# A nanobody against a clostridial XRE-family regulator

The target was an XRE-family transcriptional regulator from Clostridia, possibly just one domain of it.

Target sequence: MKNKLKEIRKSLNMTGVELAKKVGVSHSLIYMIEGGYRNPSMKLAKKIAKTLGKSLDEIFFDDICHETLLKSNETA

Starting nanobody: QVQLVESGGGLVQAGGSLRLSCTASGRTSSIEVTAWFRQAPGKERDRVSAIYFDDNSTWYHDSVKGRFTISRDNAKNTVYLQMNSLKPEDTAVYYCAAWALDPANPYFMDEYWGQGTQVTVSS

Computed backbone of the complex, before any changes:
Amino acid sequence: MKNKLKEIRKSLNMTGVELAKKVGVSHSLIYMIEGGYRNPSMKLAKKIAKTLGKSLDEIFFDDICHETLLKSNETA
Amino acid sequence: QVQLVESGGGLVQAGGSLRLSCTASGRTSSIEVTAWFRQAPGKERDRVSAIYFDDNSTWYHDSVKGRFTISRDNAKNTVYLQMNSLKPEDTAVYYCAAWALDPANPYFMDEYWGQGTQVTVSS
């Protein structure tokens, strides 16, 4: 399933290794979830969401993001 | 494994109602989430609603909030989508999907899909 875990993690300036440490799982497990190779259990998904300070739906369900932010001129 | 069968689709006039059913068989006790998706011709598949089995919380796409209601009947292994105040833009193939806990690896769920049921809303 497509998800926004990597995008949201990076927006918080957190590495995959840091997220894995905070959640208590391997970095490879985080990598598999970010790539869509595996779907996290509800228990794991909720722990990830809590760690990032985001709702489960923000991270693992994509259709809200299209219109939730006002766009402004941005530089990288 | 898990098998899902949708039913209840059809042709209805705008303002009308339909109730979709998603009946699961197989390893149904391992299901943790059931969701409805829809795909209109030429569009991507979008998530419509979901029900989370651990706390019975629900999620709805903004376009269907207040019109659609997801519910479950655990005794029948069935999840329903009550669709009221239907609009022509609700026309799509509706798919049921379920996520069931992998007994060999409790960090993960496996994903299962039904074949889809057509809903057509005429103006």

The target's site included a hydrophobic patch (Val25, Leu29, Ile33, Leu44), the Arg38–Ser41 loop, and a surface around Met42, Leu56 and Phe61 bordered by Lys46 and Asp57. Both chains are numbered sequentially, without an antibody scheme.

Nothing was measured in a lab: all structures and outcomes were computed. Each mutant was built on the best design so far, called the baseline, and compared with it. All swaps were in the binder.

## 1. Trp59Arg

Trp59Arg outperformed the starting design by a wide margin in silico. In CDR2, tryptophan had only rested against the target's Asp57, whereas arginine kept that contact and added a salt bridge, probably a better match for a carboxylate. The pose shifted, breaking the bridges from binder Arg47 to Asp57 and from binder Asp55 to the target's Lys46. This mutant became the baseline.

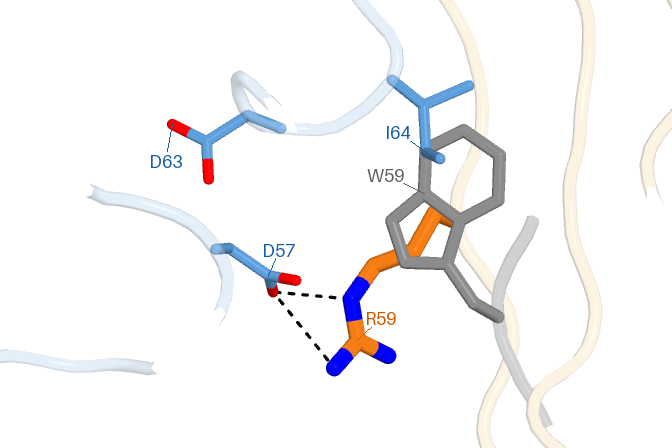
Trp59Arg with target Asp57, Asp63 and Ile64; close-ups show the old side chain in gray, the new in orange and the target in blue. Here and below, any dashes link polar atoms that lie close in one sampled model; the text follows the consensus of the predictions, so the two can differ.

## 2. Tyr107Glu, Met109Ile, Glu111Asp

These CDR3 swaps greatly underperformed in silico. Glu107 kept the backbone hydrogen bond to the target's Ser41 but lost tyrosine's packing on Val25, Leu29 and Leu44, a patch probably ill suited to a charge. Ile109 traded contact with target Pro40 for Asn39, Asp111 had no lasting contact, and the pose moved.

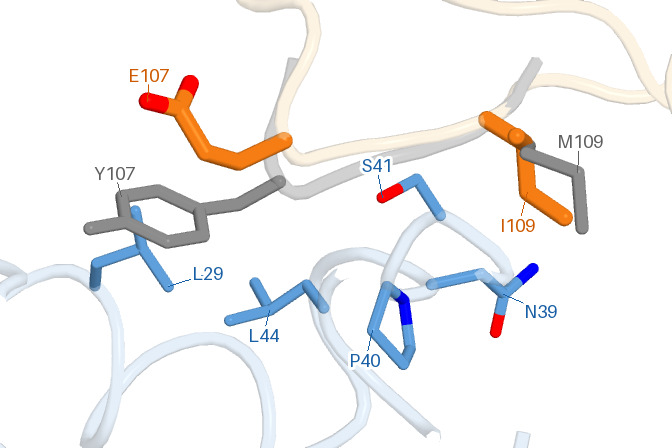
Tyr107Glu and Met109Ile near target Leu29, Asn39, Ser41 and Leu44, with the old binder overlaid on the new pose.

## 3. Tyr107Phe

Tyr107Phe performed on a par with the baseline and was not kept. Phenylalanine covered the same target residues, Val25, Leu29 and Leu44, and retained the backbone bond to Ser41. The hydroxyl appeared dispensable.

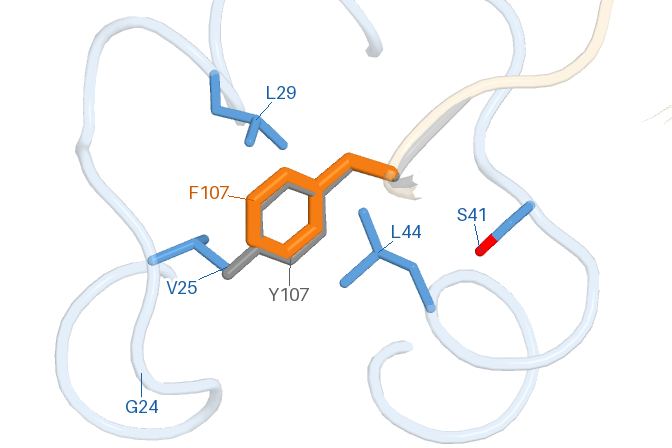
Tyr107Phe with target Val25, Leu29, Ser41 and Leu44.

## 4. Thr58Ala

Thr58Ala made no appreciable difference, so the baseline stood. Neither side chain at this CDR2 position touched the target consistently.

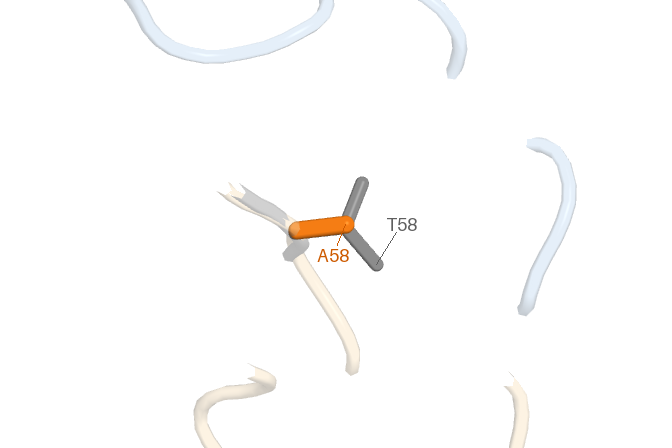
Thr58Ala, with the old binder overlaid on the new pose and no target residue near enough to draw.

## 5. Arg59Trp, Tyr107Asp, Phe108Leu

This mutant underperformed heavily in silico. Restoring tryptophan removed the salt bridge to the target's Asp57. In CDR3, Asp107 lost target Val25 and Leu29, while Leu108 kept Leu29 and Arg38 but no longer reached Ile33. The pose shifted, and any of these losses could have contributed.

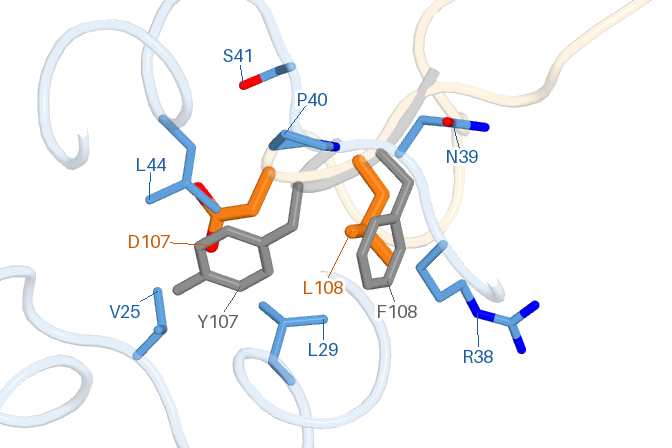
Tyr107Asp and Phe108Leu with target Val25, Leu29, Arg38 and Leu44.

## 6. Val33Ile, Arg59Asp, Tyr107Ser

Together these swaps underperformed by a large margin, and no reliable complex was predicted. Aspartate would have faced the like charge of target Asp57, and serine was probably too small to cover the hydrophobic patch. The effect of enlarging CDR1's Val33, beside target Met42, could not be separated.

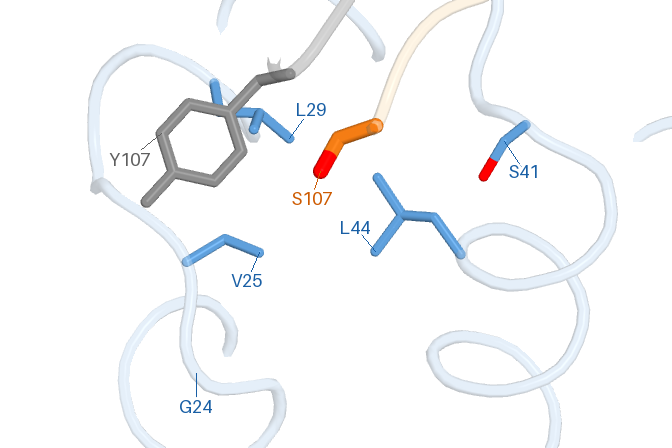
Tyr107Ser with target Val25, Leu29, Ser41 and Leu44.

## 7. Arg59Lys, Asp102Tyr, Asp110Arg

The combination greatly underperformed the baseline in silico. Lysine kept the salt bridge to target Asp57 but not arginine's packing. Both CDR3 aspartates had grazed target Arg38, so replacing them may have removed a useful attraction. As the pose moved, binder Tyr52 lost its contacts with Leu56, Asp57 and Phe61.

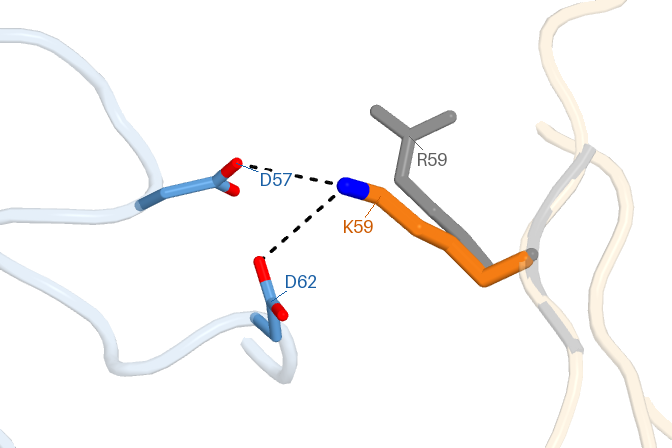
Arg59Lys with target Asp57 and Asp62, the old binder overlaid on the new pose.

## 8. Tyr52Asn, Asp54Glu, Tyr107Arg

In silico, this mutant underperformed. CDR2's Tyr52 had packed against target Met42, Leu56 and Phe61 and hydrogen-bonded to Asp57, whereas asparagine only brushed Met42 and Lys46. Arg107 held on to target Leu29 but lost Val25 and Leu44. Glu54 preserved the bridge to Lys46, leaving the missing rings as the likelier cause.

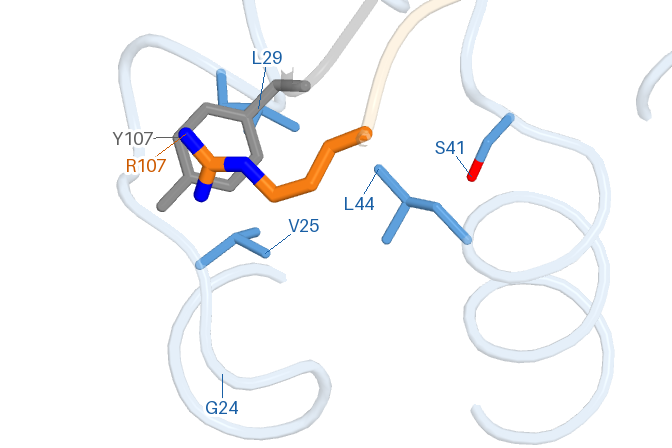
Tyr107Arg with target Val25, Leu29, Ser41 and Leu44.

## 9. Arg59Ile, Leu101Tyr, Phe108Gly

These swaps underperformed severely, leaving the binder's placement uncertain. Isoleucine could not pair with target Asp57, and glycine had no side chain to replace Phe108 against Leu29, Ile33 and Arg38. Leu101, in CDR3, had only skimmed target Ser41.

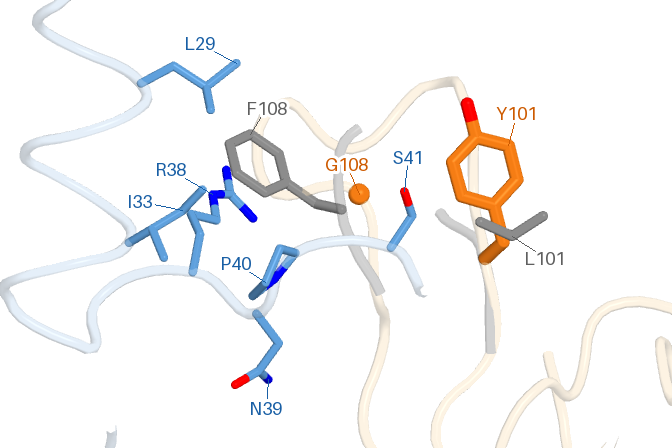
Phe108Gly and Leu101Tyr near target Leu29, Ile33, Arg38 and Ser41, with the mutant overlaid on the earlier pose.

## 10. Pro106Lys

Pro106Lys roughly matched the baseline and was set aside. This CDR3 position hydrogen-bonded to target Ser41 through its backbone both before and after, which may explain why such a different side chain was tolerated.

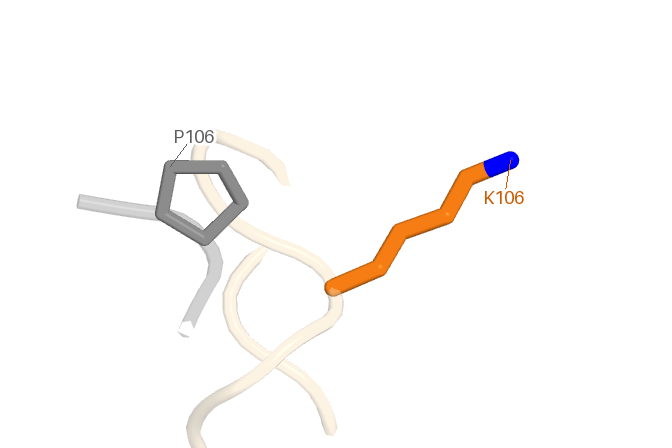
Pro106Lys, with no target residue near enough to draw.

## 11. Val33Pro, Ala50Glu, Arg59Gly

This mutant markedly underperformed in silico and yielded no dependable pose. Glycine removed the charge facing target Asp57. Proline might have distorted CDR1 beside target Met42, and Glu50 added bulk and charge at a CDR2 position that had made no regular target contact.

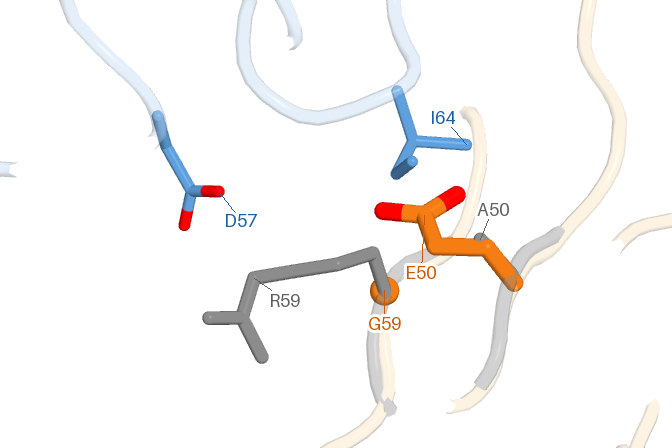
Arg59Gly and Ala50Glu near target Asp57 and Ile64, with the mutant overlaid on the earlier pose.

## 12. Glu32Trp, Tyr52His, Pro106Tyr

A large underperformance followed these swaps. CDR1's Glu32 had lain against target Met42 and hydrogen-bonded to its backbone; tryptophan did neither. The smaller His52 kept Met42 and Phe61 but lost Leu56 and Asp57. The pose shifted, although Tyr106 retained the backbone bond to target Ser41.

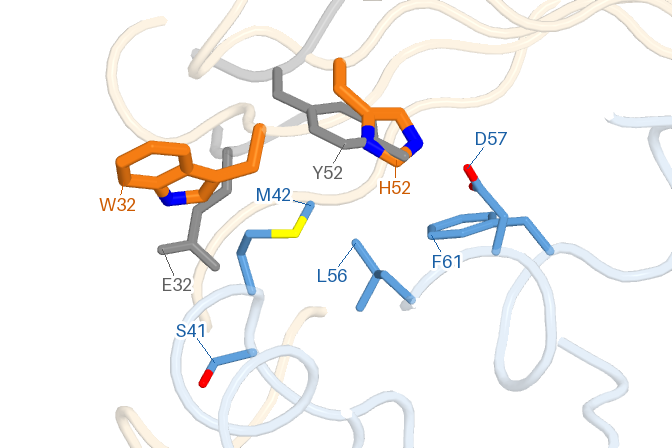
Tyr52His and Glu32Trp with target Met42, Leu56, Asp57 and Phe61.

## 13. Met109Leu

Met109Leu came out about level with the baseline and was not adopted. Leucine reproduced methionine's backbone bond to target Asn39 and its packing on Pro40 and Ser41. A new salt bridge from binder Asp110 to Arg38 brought no evident benefit.

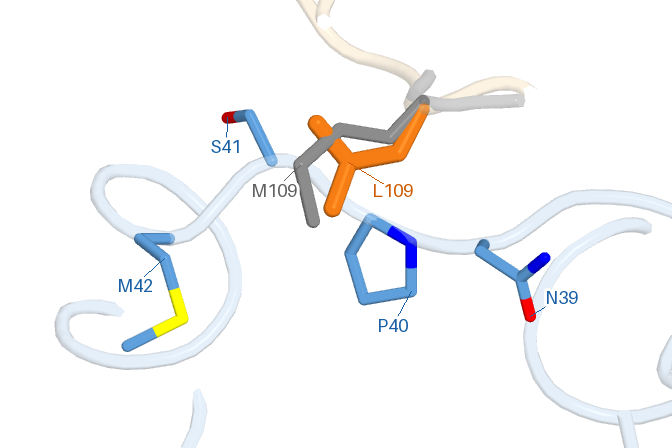
Met109Leu with target Asn39, Pro40, Ser41 and Met42.

## 14. Tyr52Phe, Asp54Glu, Thr58Ala, Tyr107Phe

This set outperformed the baseline in silico and replaced it. Phe52 gave up the hydrogen bond to target Asp57 but still packed against Met42, Leu56 and Phe61. Glu54 kept the bridge to Lys46, and Phe107 contacted Val25 and Leu44, though not Leu29 here. Ala58 lightly met the target's Cys65–Glu67, while framework Arg47 gained a salt bridge to Asp63 and a hydrogen bond to the Phe60 backbone.

Thr58Ala and Tyr107Phe had each been neutral alone, so the gain may have come from the other swaps or from the combination.

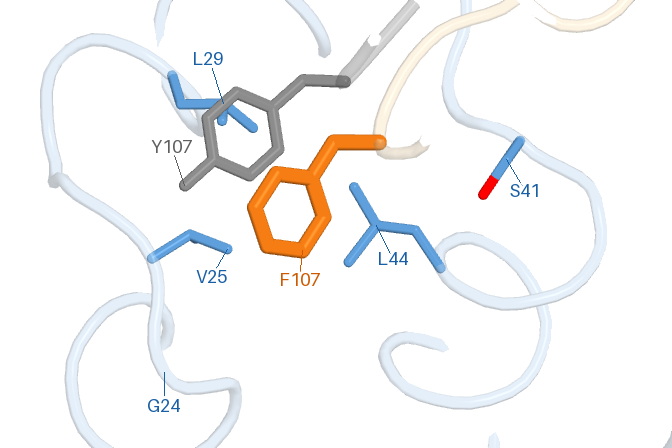
Tyr107Phe with target Val25, Leu29, Ser41 and Leu44.

## 15. Thr34Val, Ala104Asp, Met109Asn

In silico, these swaps outperformed the baseline, and all were carried forward. Asn109 kept the backbone bond to target Asn39 but shed the packing on Pro40 and Ser41. Binder Glu111 gained a hydrogen bond to Asn39, while binder Val33 loosened from Met42. Neither Val34 in CDR1 nor Asp104 in CDR3 steadily touched the target, and the contacts did not clearly explain the gain.

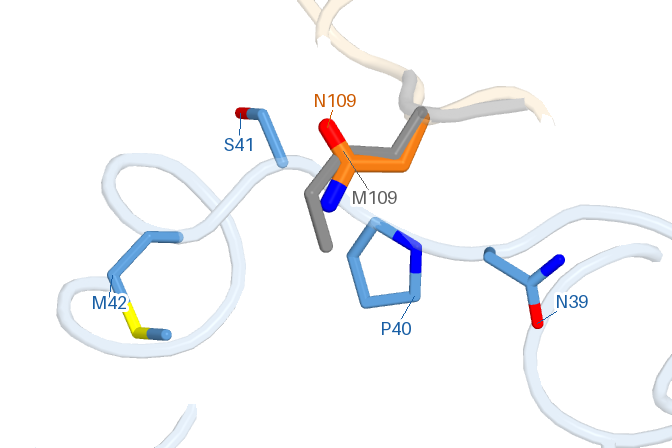
Met109Asn with target Asn39, Pro40, Ser41 and Met42.

## 16. Ser57Lys, Arg59Tyr, Phe107Met

This mutant underperformed by far, with no trustworthy binding mode predicted. In the baseline, Arg59 bridged to target Asp57 and also lay along Ile64, Cys65 and His66; tyrosine could not supply its charge. Methionine replaced the ring on the hydrophobic patch, and lysine replaced a CDR2 serine that had just reached target His66.

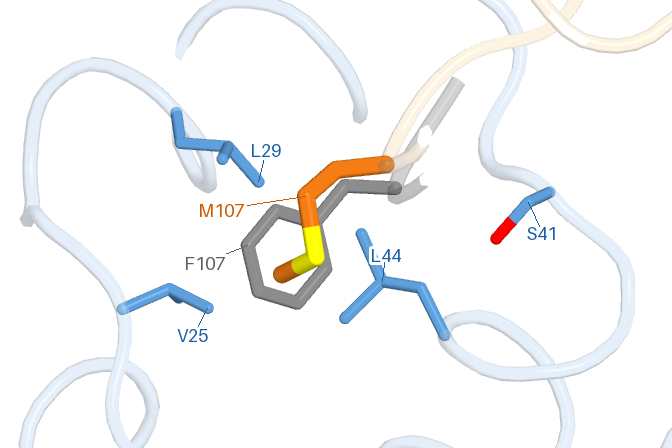
Phe107Met with target Val25, Leu29, Ser41 and Leu44.

## 17. Val33Phe, Phe52Trp, Ser57Gly, Glu111Asp

These swaps underperformed in silico. Phe33 gained packing on target Met42 and Phe61, but Trp52, touching the same residues, lost Leu56. The larger rings may have crowded one another. Gly57 lost the faint contact with target His66, and Asp111 kept the hydrogen bond to Asn39.

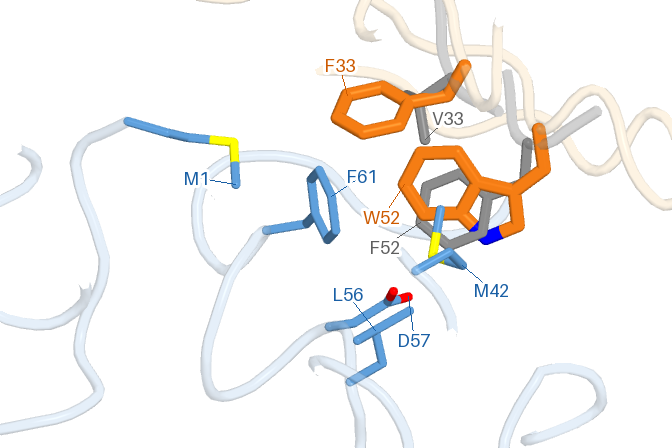
Phe52Trp and Val33Phe with target Met42, Leu56 and Phe61.

## 18. Ala58Arg, Arg59Leu, Phe108Arg

The mutant underperformed drastically, and its position on the target was unresolved. Leucine could not form the bridge to target Asp57. Arg108 would have brought positive charge close to target Arg38 and the nonpolar Leu29 and Ile33. Ala58 had bonded to target Glu67 through the backbone, so the effect of its swap was unclear.

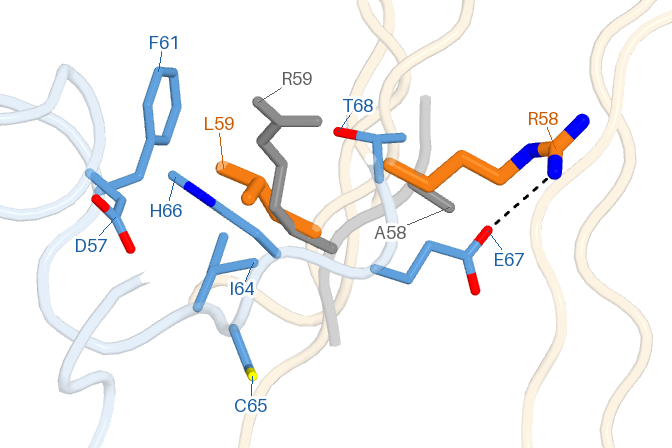
Arg59Leu and Ala58Arg with target Asp57, Ile64, Cys65, His66 and Glu67.

## 19. Phe108Asn

Phe108Asn greatly underperformed in silico, giving no convincing complex. The ring had sat against target Leu29, Ile33 and Arg38, a surface that a small polar amide probably could not cover. Because this swap came alone, the loss could be traced to position 108.

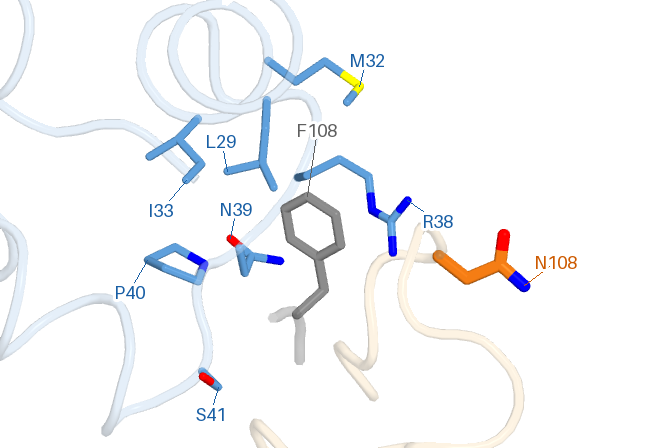
Phe108Asn near target Leu29, Met32, Ile33 and Arg38, with the mutant overlaid on the earlier pose.

## The best design

Mutant 15 was the best overall, far outperforming the start in silico with a confidently predicted interface. It carried Thr34Val, Tyr52Phe, Asp54Glu, Thr58Ala, Trp59Arg, Ala104Asp, Tyr107Phe and Met109Asn.

Final sequence: QVQLVESGGGLVQAGGSLRLSCTASGRTSSIEVVAWFRQAPGKERDRVSAIFFEDNSARYHDSVKGRFTISRDNAKNTVYLQMNSLKPEDTAVYYCAAWALDPDNPFFNDEYWGQGTQVTVSS

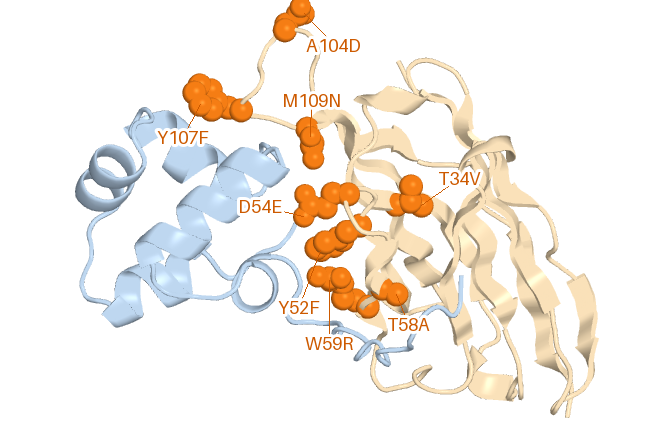
The final complex, with the target pale blue, the binder pale orange and side chains that differ from the start as orange spheres.

## What this target wants

The predictions favored arginine at binder position 59, paired with target Asp57, and phenylalanine at 108, against Leu29, Ile33 and Arg38. Single swaps supported both. Every mutant that replaced Arg59 fared far worse, even with lysine, although each carried other swaps.

They also favored phenylalanine or tyrosine at 107, over target Val25, Leu29 and Leu44, and at 52, against Met42, Leu56 and Phe61. Around these rings, the best model placed binder Glu32 at the Met42 backbone, Glu54 at Lys46, Asp102 at Arg38 and Arg47 at Asp63, though none was tested alone.

Backbone hydrogen bonds tied binder 106 and 107 to target Ser41, 109 to Asn39, 58 to Glu67 and 60 to Cys65. Side chains could vary at 106 and 109.

The predictions argued against losing Arg59 or putting a small polar residue at 108. On the weaker evidence of combined swaps, they also disfavored charged or small side chains at 107 and 108, and asparagine, histidine or tryptophan at 52.